# Minibinder substitutions against an HTH crp-type domain-containing protein

Target, an HTH crp-type domain-containing protein: MDLRENALKVLEDSKLIEDLKTFSPTNVFPSEHSILENRDYIRYLPFLLSGTVKVIGEDDNGNEILLYYIYPGETCIMSVLGALNDERSKVRAVVDETAEIMMIPVEKTQYLVTRYPSWSAFIFRLYHKRFEELLKMVNSIAFTKVDHRLEELLKSKSRHANSPELNVTHKQLADELGTAREVVSRLLKQMEKEGKLELGRNRIVLKK

Starting binder: GDEELTQQNIAQLLKEQKPNKKFIKLIKKLIKQIEDDGPDDENQRDVRILKFILRIAYSSKRFLKKMLRLLRQ

Modelled complex:
């Protein structure tokens, strides 16, 4: 079984695949090799035929954020965004497992979009997948902050009452936190599993 | 309101799957709230991630406009 041909089949268009092969050189890169550096102009869109590549974000101060992995049959959507926007890369791409990569010249990006609906469909599918992953990251951060505020609220109420036992409802806590009752109930149950408190009827008992 | 950081607001943005003005406002509000909570290492890391996502959101808006323009040719 030819792994190169299997990866290319995701494009679902043999004419597109043949066209890509005519102008895209293919190279093999070892683990830890950098195929795209942050702030570089993008010269090629890497299409992964085999192996694994890490995509790493970097802020203006050089702090790194692992964003996602690229697997066979995918390209770096951040490179596509940069190429079409005529922008420097916002990410670094580093080989994780030795990878065979088809290097699509960025000069071909407009041609591919206008010539092949299959290319545009592939790019939109990849964009939606990656954007959904970023939205989940935002949600995870937001959820953790509500968790933190709930803990501080409970500690504050305990100090005021001079007691680890609180006679409060989930609705009261949710109103004070500016969130839904379901969110507070879920967080309190999680805290109980972690041993931070015990739940009862209209009662929360802090441990420690 | 729909400006509050609730799971419903975040779930609505997931259903839209686009970096609209509501999404950008929510991220900016979350950044401000975390900054107001104080400067610890975890908060600073979360702010860095959110600021990076904000830059991606602006690039995504430009990308979608460019793609629509090219597809209309």
């Amino acid at each position: 079984m030819d792994l190169r041909e299997n990866a290319l089949k995701v494009l679902e268009d043999s004419k597109l695949i043949e066209d890509l092969k005519t102008f895209s050189p293919t190279n093999v890169f070892p683990s830890e090799h950098s195929i795209l550096e942050n702030r570089d102009y993008i010269r090629y869109l890497p299409f992964l035929l085999s192996g694994t590549v890490k995509v790493i974000g970097e802020d203006d101060n050089g702090n790194e954020i692992l964003l996602y992995y690229i697997y066979p049959g995918e390209t770096c959507i951040m490179s596509v965004l940069g190429a079409l926007n005529d922008e420097r890369s916002k990410v670094r791409a580093v080989v994780d497992e030795t990878a065979e990569i088809m290097m699509i010249p960025v000069e071909k990006t407009q041609y591919l979009v206008t010539r092949y609906p299959s290319w545009s469909a592939f790019i939109f599918r990849l964009y939606h997948k990656r954007f959904e992953e970023l939205l989940k990251m935002v949600n995870s951060i937001a959820f953790t902050k509500v968790d933190h505020r709930l803990e501080e609220l409970l500690k504050s109420k305990s100090r005021h009452a001079n007691s680890p036992e609180l006679n409060v409802t989930h609705k009261q806590l949710a109103d004070e936190l500016g969130t839904a009752r379901e969110v507070v109930s879920r967080l309190l149950k999680q805290m109980e599993k972690e041993g931070k408190l015990e739940l009862g009827r209209n009662r929360i008992v802090l441990k420690k | 309101g729909d400006e509050e950081l609730t799971q419903q607001n975040i779930a609505q943005l997931l259903k839209e799957q686009k970096p609209n003005k509501k999404f950008i406002k929510l991220i900016k509000k979350l950044i401000k709230q975390i900054e107001d909570d104080g400067p610890d290492d975890e908060n600073q890391r979360d702010v860095r991630i959110l600021k990076f996502i904000l830059r991606i959101a602006y690039s995504s808006k430009r990308f979608l406009k460019k793609m629509l323009r090219l597809l209309r040719q």

All structures and binding outcomes here are computed predictions, not measurements.

## L30F+R62E+L70M

Following L30F+R62E+L70M, the complex shows greatly impaired predicted binding. Binder Arg62 forms a salt bridge with target Glu87; glutamate loses it and brings a like charge, a plausible cost. Binder Phe30 adds contact with target Ile141, while Met70 trades target Thr114 for Leu84. The starting design remains the parent sequence.

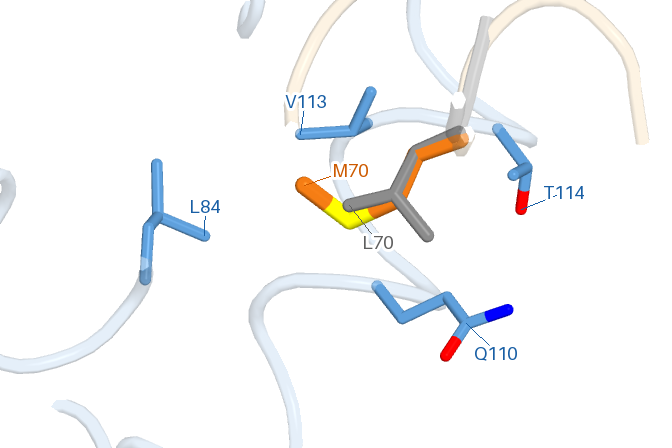
L70M near target Leu84, Gln110, Val113 and Thr114, with the old side chain gray, the new one orange and target residues blue. Here and below, any dashes link polar atoms that lie close in one sampled model; the text goes by what most predictions agree on, which may be fewer bonds.

## I10L+S59Y+R62S

Under I10L+S59Y+R62S, predicted binding is worse. Binder Tyr59 reaches target Met78, Leu81 and Gly82 but gives up serine's hydrogen bonds to Asn85, Glu87 and Lys90. Binder Ser62 replaces the salt bridge with a hydrogen bond to target Asn85, and Leu10 adds target Val138. The added contacts apparently do not repay the lost polar ones.

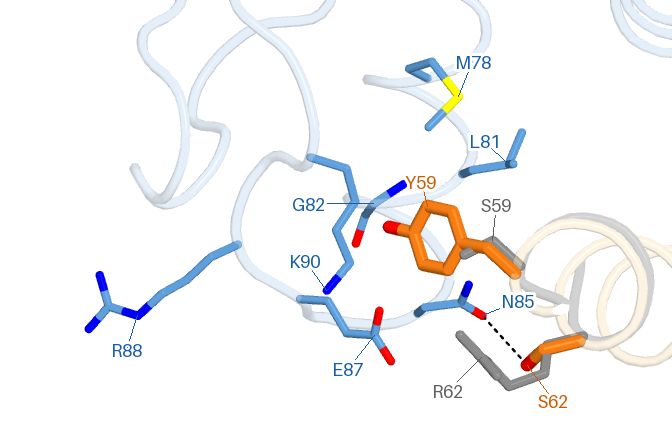
S59Y and R62S near target Met78, Leu81, Gly82, Asn85, Glu87 and Lys90.

## R62N+L71Y

Swapping in R62N+L71Y is expected to leave a much weaker binder. Its neutral Asn62 only grazes target Glu87, and its Ser59 also loses a hydrogen bond to that residue. Binder Tyr71 exchanges leucine's nonpolar contacts with target Val113 and Phe124 for a hydrogen bond to Ser120. Either substitution could be responsible.

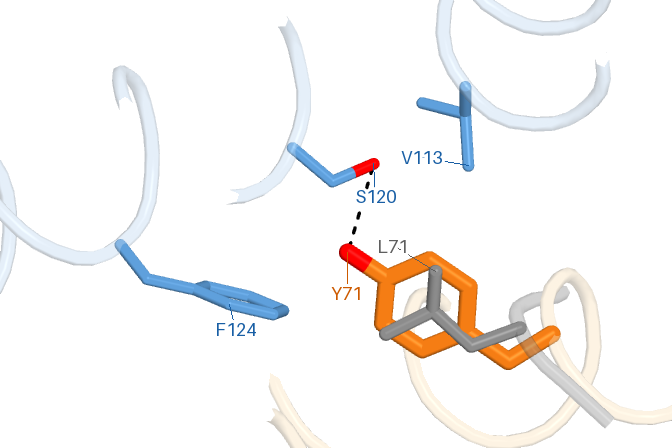
L71Y near target Val113, Ser120 and Phe124.

## F52Y+I56R+L70V

Against the target, F52Y+I56R+L70V makes for a far worse predicted binder. The variant cannot be placed reliably, so its contacts are unknown. In the parent sequence, Ile56 rests against target Met78 and Leu134, and a charged arginine probably suits those nonpolar neighbors poorly.

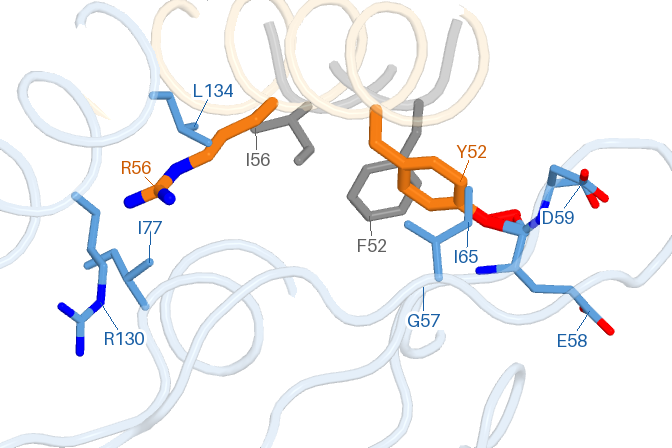
F52Y and I56R with target Gly57, Glu58, Ile65, Ile77, Arg130 and Leu134.

## F52L+S59Q

Predicted binding after F52L+S59Q is about the same. Binder Leu52 keeps phenylalanine's contacts with target Gly57, Ile65 and Leu67, though not Lys90, suggesting that an aromatic ring is not essential. Binder Gln59 retains the hydrogen bond to target Glu87 and touches Leu81. Neither substitution is carried forward.

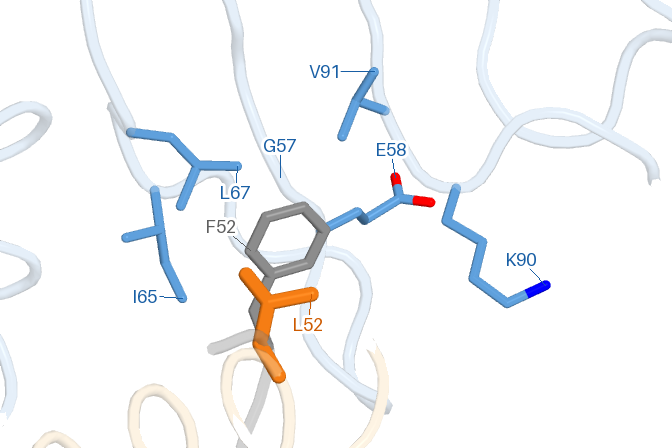
F52L near target Gly57, Ile65, Leu67 and Lys90.

## F52E+F63Y

Once F52E+F63Y is made, the binder is predicted to grip the target far more loosely than the parent sequence does. Its Glu52 loses target Ile65 and Lys90 and sets a charge beside Leu67. Binder Tyr63 stays among target Leu81, Leu84 and Ile123 and gains Val80, but loses Tyr127 and a backbone hydrogen bond to Asn85. Both substitutions add polarity at largely hydrophobic sites, which may explain the drop.

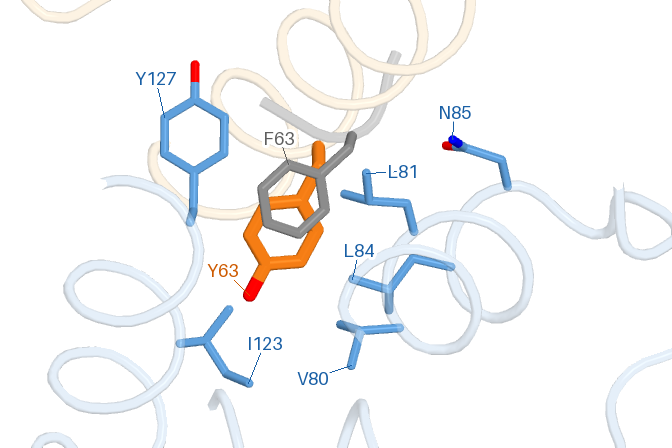
F63Y near target Val80, Leu81, Leu84, Asn85, Ile123 and Tyr127.

## Q17V+D46Q+F52W

Following Q17V+D46Q+F52W, the modelled complex shows impaired binding. Binder Gln46 cannot keep aspartate's salt bridge with target Lys145. Binder Trp52 reaches target Val91 and the Lys90 backbone but leaves Ile65, while Val17 trades a hydrogen bond to target His128 for packing and a backbone bond to Tyr127. The lost charge pair is one possible cause.

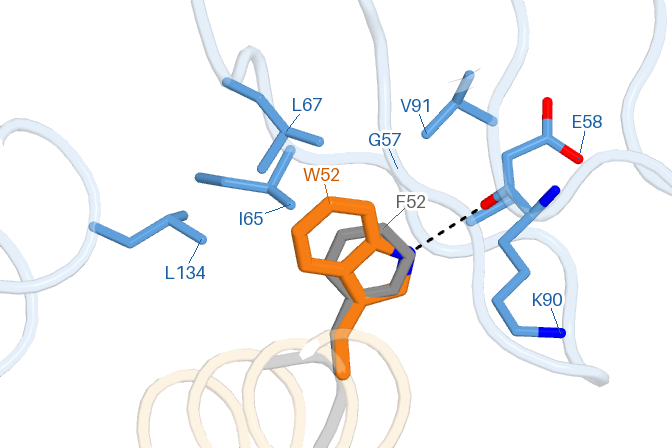
F52W near target Gly57, Ile65, Leu67, Lys90 and Val91.

## I10V+L70I+L71F

Under I10V+L70I+L71F, computed binding is much worse. Binder Val10 still meets target Asn139. Binder Ile70 keeps target Val113 but loses Gln110 and Thr114, and Phe71 shifts from Val113 toward Ser120. All the replacements remain hydrophobic, so shape may be what matters at this end of the binder's second helix.

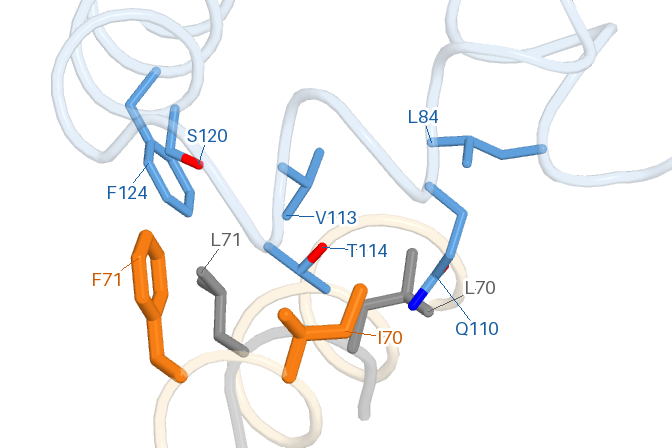
L70I and L71F near target Gln110, Val113, Thr114, Ser120 and Phe124.

## F52H+S59Y

Swapping in F52H+S59Y leaves a weaker binder in the prediction. Its more polar His52 loses target Ile65, as glutamate and tryptophan do at this position, whereas the tolerated leucine keeps it. Binder Tyr59 hydrogen-bonds to target Lys90 but no longer to Asn85 or Glu87. Both losses may contribute.

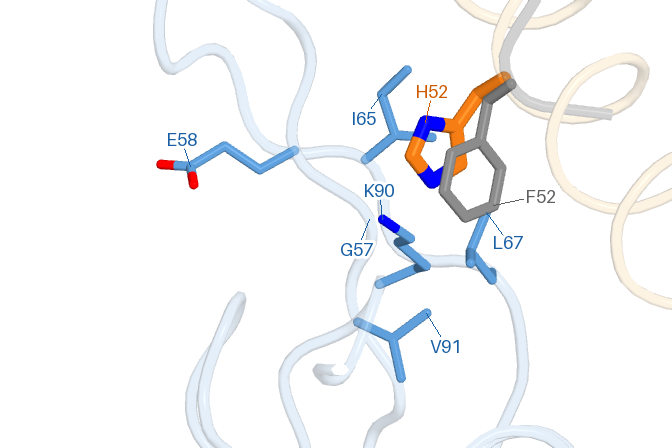
F52H near target Gly57, Glu58, Ile65, Leu67 and Lys90.

## I53R+R55K+R62P

I53R+R55K+R62P makes for a far worse predicted binder, with no dependable model of the complex. In the parent sequence, Ile53 lies against target Met137 and Val138, an unlikely home for a charge, and Arg55 pairs with target Asp60. Proline at binder position 62 cannot bridge to target Glu87 and may distort the helix.

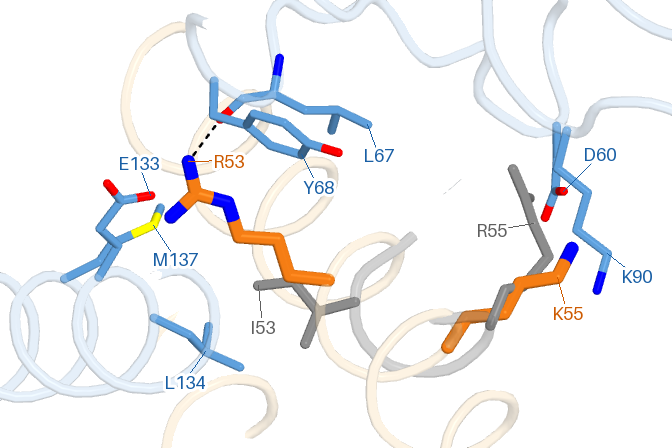
I53R and R55K with target Asp60, Lys90, Glu133, Leu134 and Met137.

## R48G+I49T+S60F

Predicted binding after R48G+I49T+S60F is stronger. Binder Ser60 touches only target Tyr127, whereas phenylalanine also reaches Leu81, Phe131 and Leu134. Filling this hydrophobic space is the likeliest source of the gain, although it is not tested alone. Binder Gly48 gives up a salt bridge with target Asp59, and Thr49 keeps target Ile65 and Ile141. This variant becomes the parent sequence.

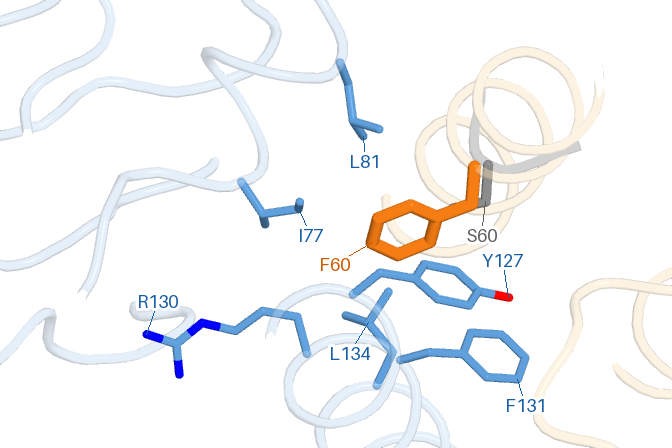
S60F near target Leu81, Tyr127, Phe131 and Leu134.

## E42L+I56H+K66L

Once E42L+I56H+K66L is made, the binder is expected to hold the target far more loosely than the new parent sequence does. Its His56 loses target Lys90 and puts a polar ring against Met78 and Leu134, possibly a poor match. Binder Leu42 drops glutamate's marginal contacts, and Leu66 touches target Leu84 as lysine does. These modest contact changes do not fully explain so large a decline.

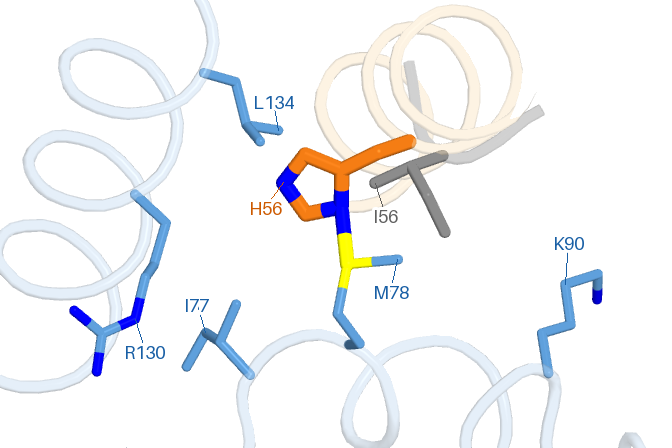
I56H near target Met78, Lys90 and Leu134.

## R45A+I53F+F63E

Following R45A+I53F+F63E, predicted binding is severely impaired, and no trustworthy placement emerges. Glutamate at binder position 63 would bring a charge among target Leu81, Leu84, Ile123 and Tyr127. Binder Phe53 may be too bulky beside target Met137 and Val138, and Ala45 removes the side chain that meets target Asn63.

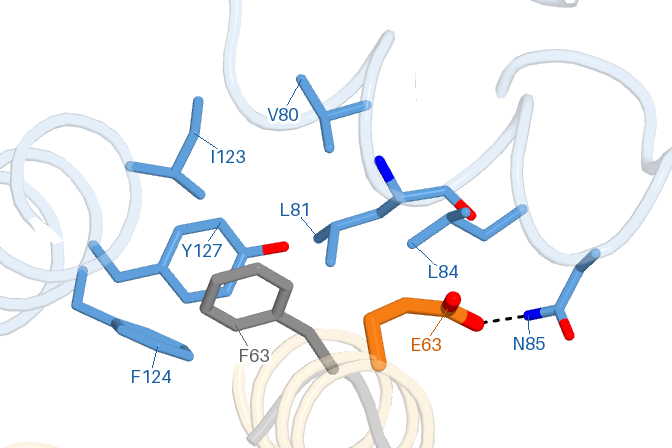
F63E with target Leu81, Leu84, Ile123, Phe124 and Tyr127.

## T6Y+L50V

Under T6Y+L50V, predicted binding is better. Binder Tyr6 only brushes target Pro117, where threonine has no lasting contact, and the shorter Val50 keeps target Ile141 but loses Val138. Neither change explains the gain directly. However, binder Leu5 now meets target Pro117 and Ser118, and Asn9 hydrogen-bonds to the Pro117 backbone, so the first helix may settle more favorably. This variant becomes the parent sequence.

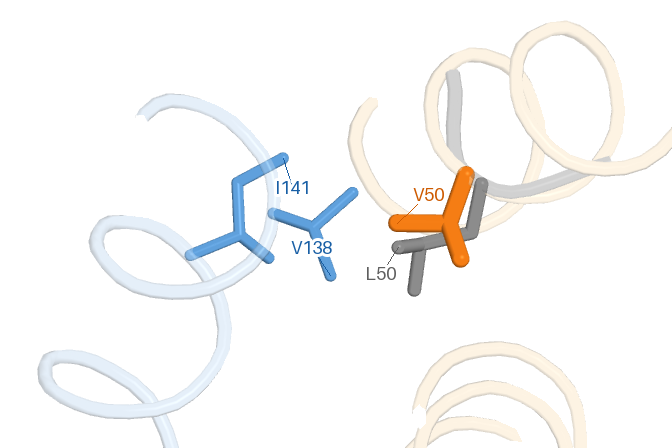
L50V near target Val138 and Ile141.

## L13F+I27A

Swapping in L13F+I27A is predicted to leave a roughly equally good binder. Its Phe13 lies against target Phe124 as leucine does, while Ala27 no longer reaches target Val138. That contact may be dispensable, or other changes may offset its loss. The parent sequence is retained.

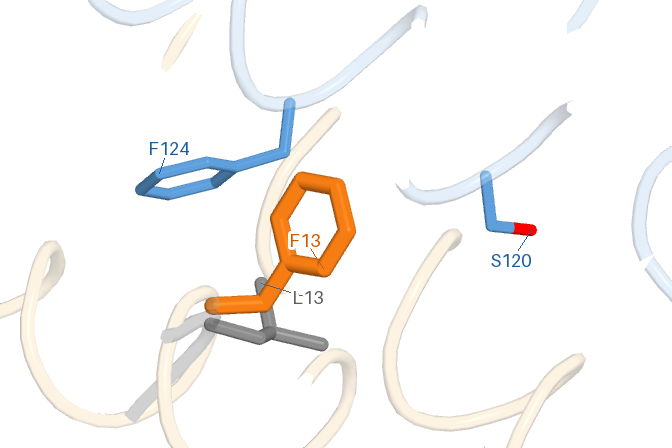
L13F near target Ser120 and Phe124.

## L5G+N20Q+F60V

Against the target, L5G+N20Q+F60V makes for a much worse predicted binder. Its Val60 touches only target Tyr127, as the original serine does, which supports the inference that this site needs a large side chain. Binder Gly5 also gives up most of leucine's contact with target Pro117, Ser118 and Ala121. A new hydrogen bond from binder Gln20 to target Tyr127 does not compensate, and the variant is set aside.

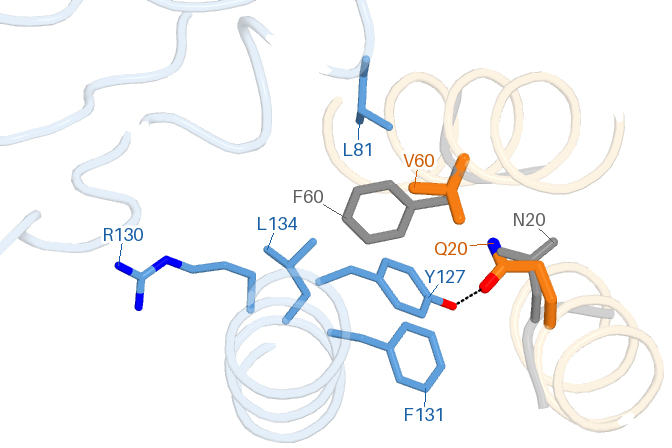
F60V and N20Q near target Leu81, Tyr127, Phe131 and Leu134.

## Final design

The best design carries T6Y+R48G+I49T+L50V+S60F. It is predicted to bind far better than the starting design, with a confidently modelled interface.

Final sequence: GDEELYQQNIAQLLKEQKPNKKFIKLIKKLIKQIEDDGPDDENQRDVGTVKFILRIAYSFKRFLKKMLRLLRQ

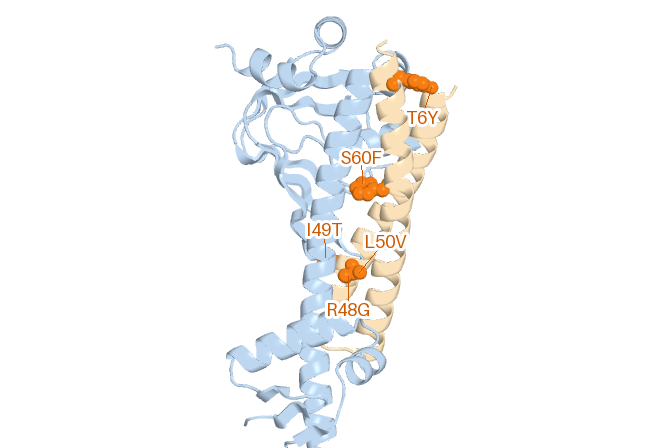
The whole final complex, with the target pale blue, the binder pale orange and side chains that differ from the start as orange spheres.

## What the target wants from a binder

Because substitutions come in groups, each position's preference is an inference. The predictions favor a hydrophobic face along the binder's second helix. Its Phe60 fills the space between target Leu81, Tyr127, Phe131 and Leu134, and its Phe63 sits against target Leu84 and Ile123. Isoleucine suits binder positions 53 and 56, facing target Met137 and Val138, and Met78 and Leu134, respectively. Binder position 52 takes phenylalanine or leucine against target Ile65 and Leu67, while leucines at binder positions 70 and 71 cover target Val113 and Phe124.

Around this face, the predictions favor keeping binder Arg62 paired with target Glu87, binder Asp46 paired with target Lys145, and serine or glutamine at binder position 59 to hydrogen-bond with target Glu87. On the binder's first helix, Leu5 and Asn9 near target Pro117 also appear useful.

The predictions disfavor charged or polar groups at binder positions 52, 53, 56 and 63, a small residue at 60, tyrosine at 59, aromatic rings at 71, and replacing Arg62 or Leu70.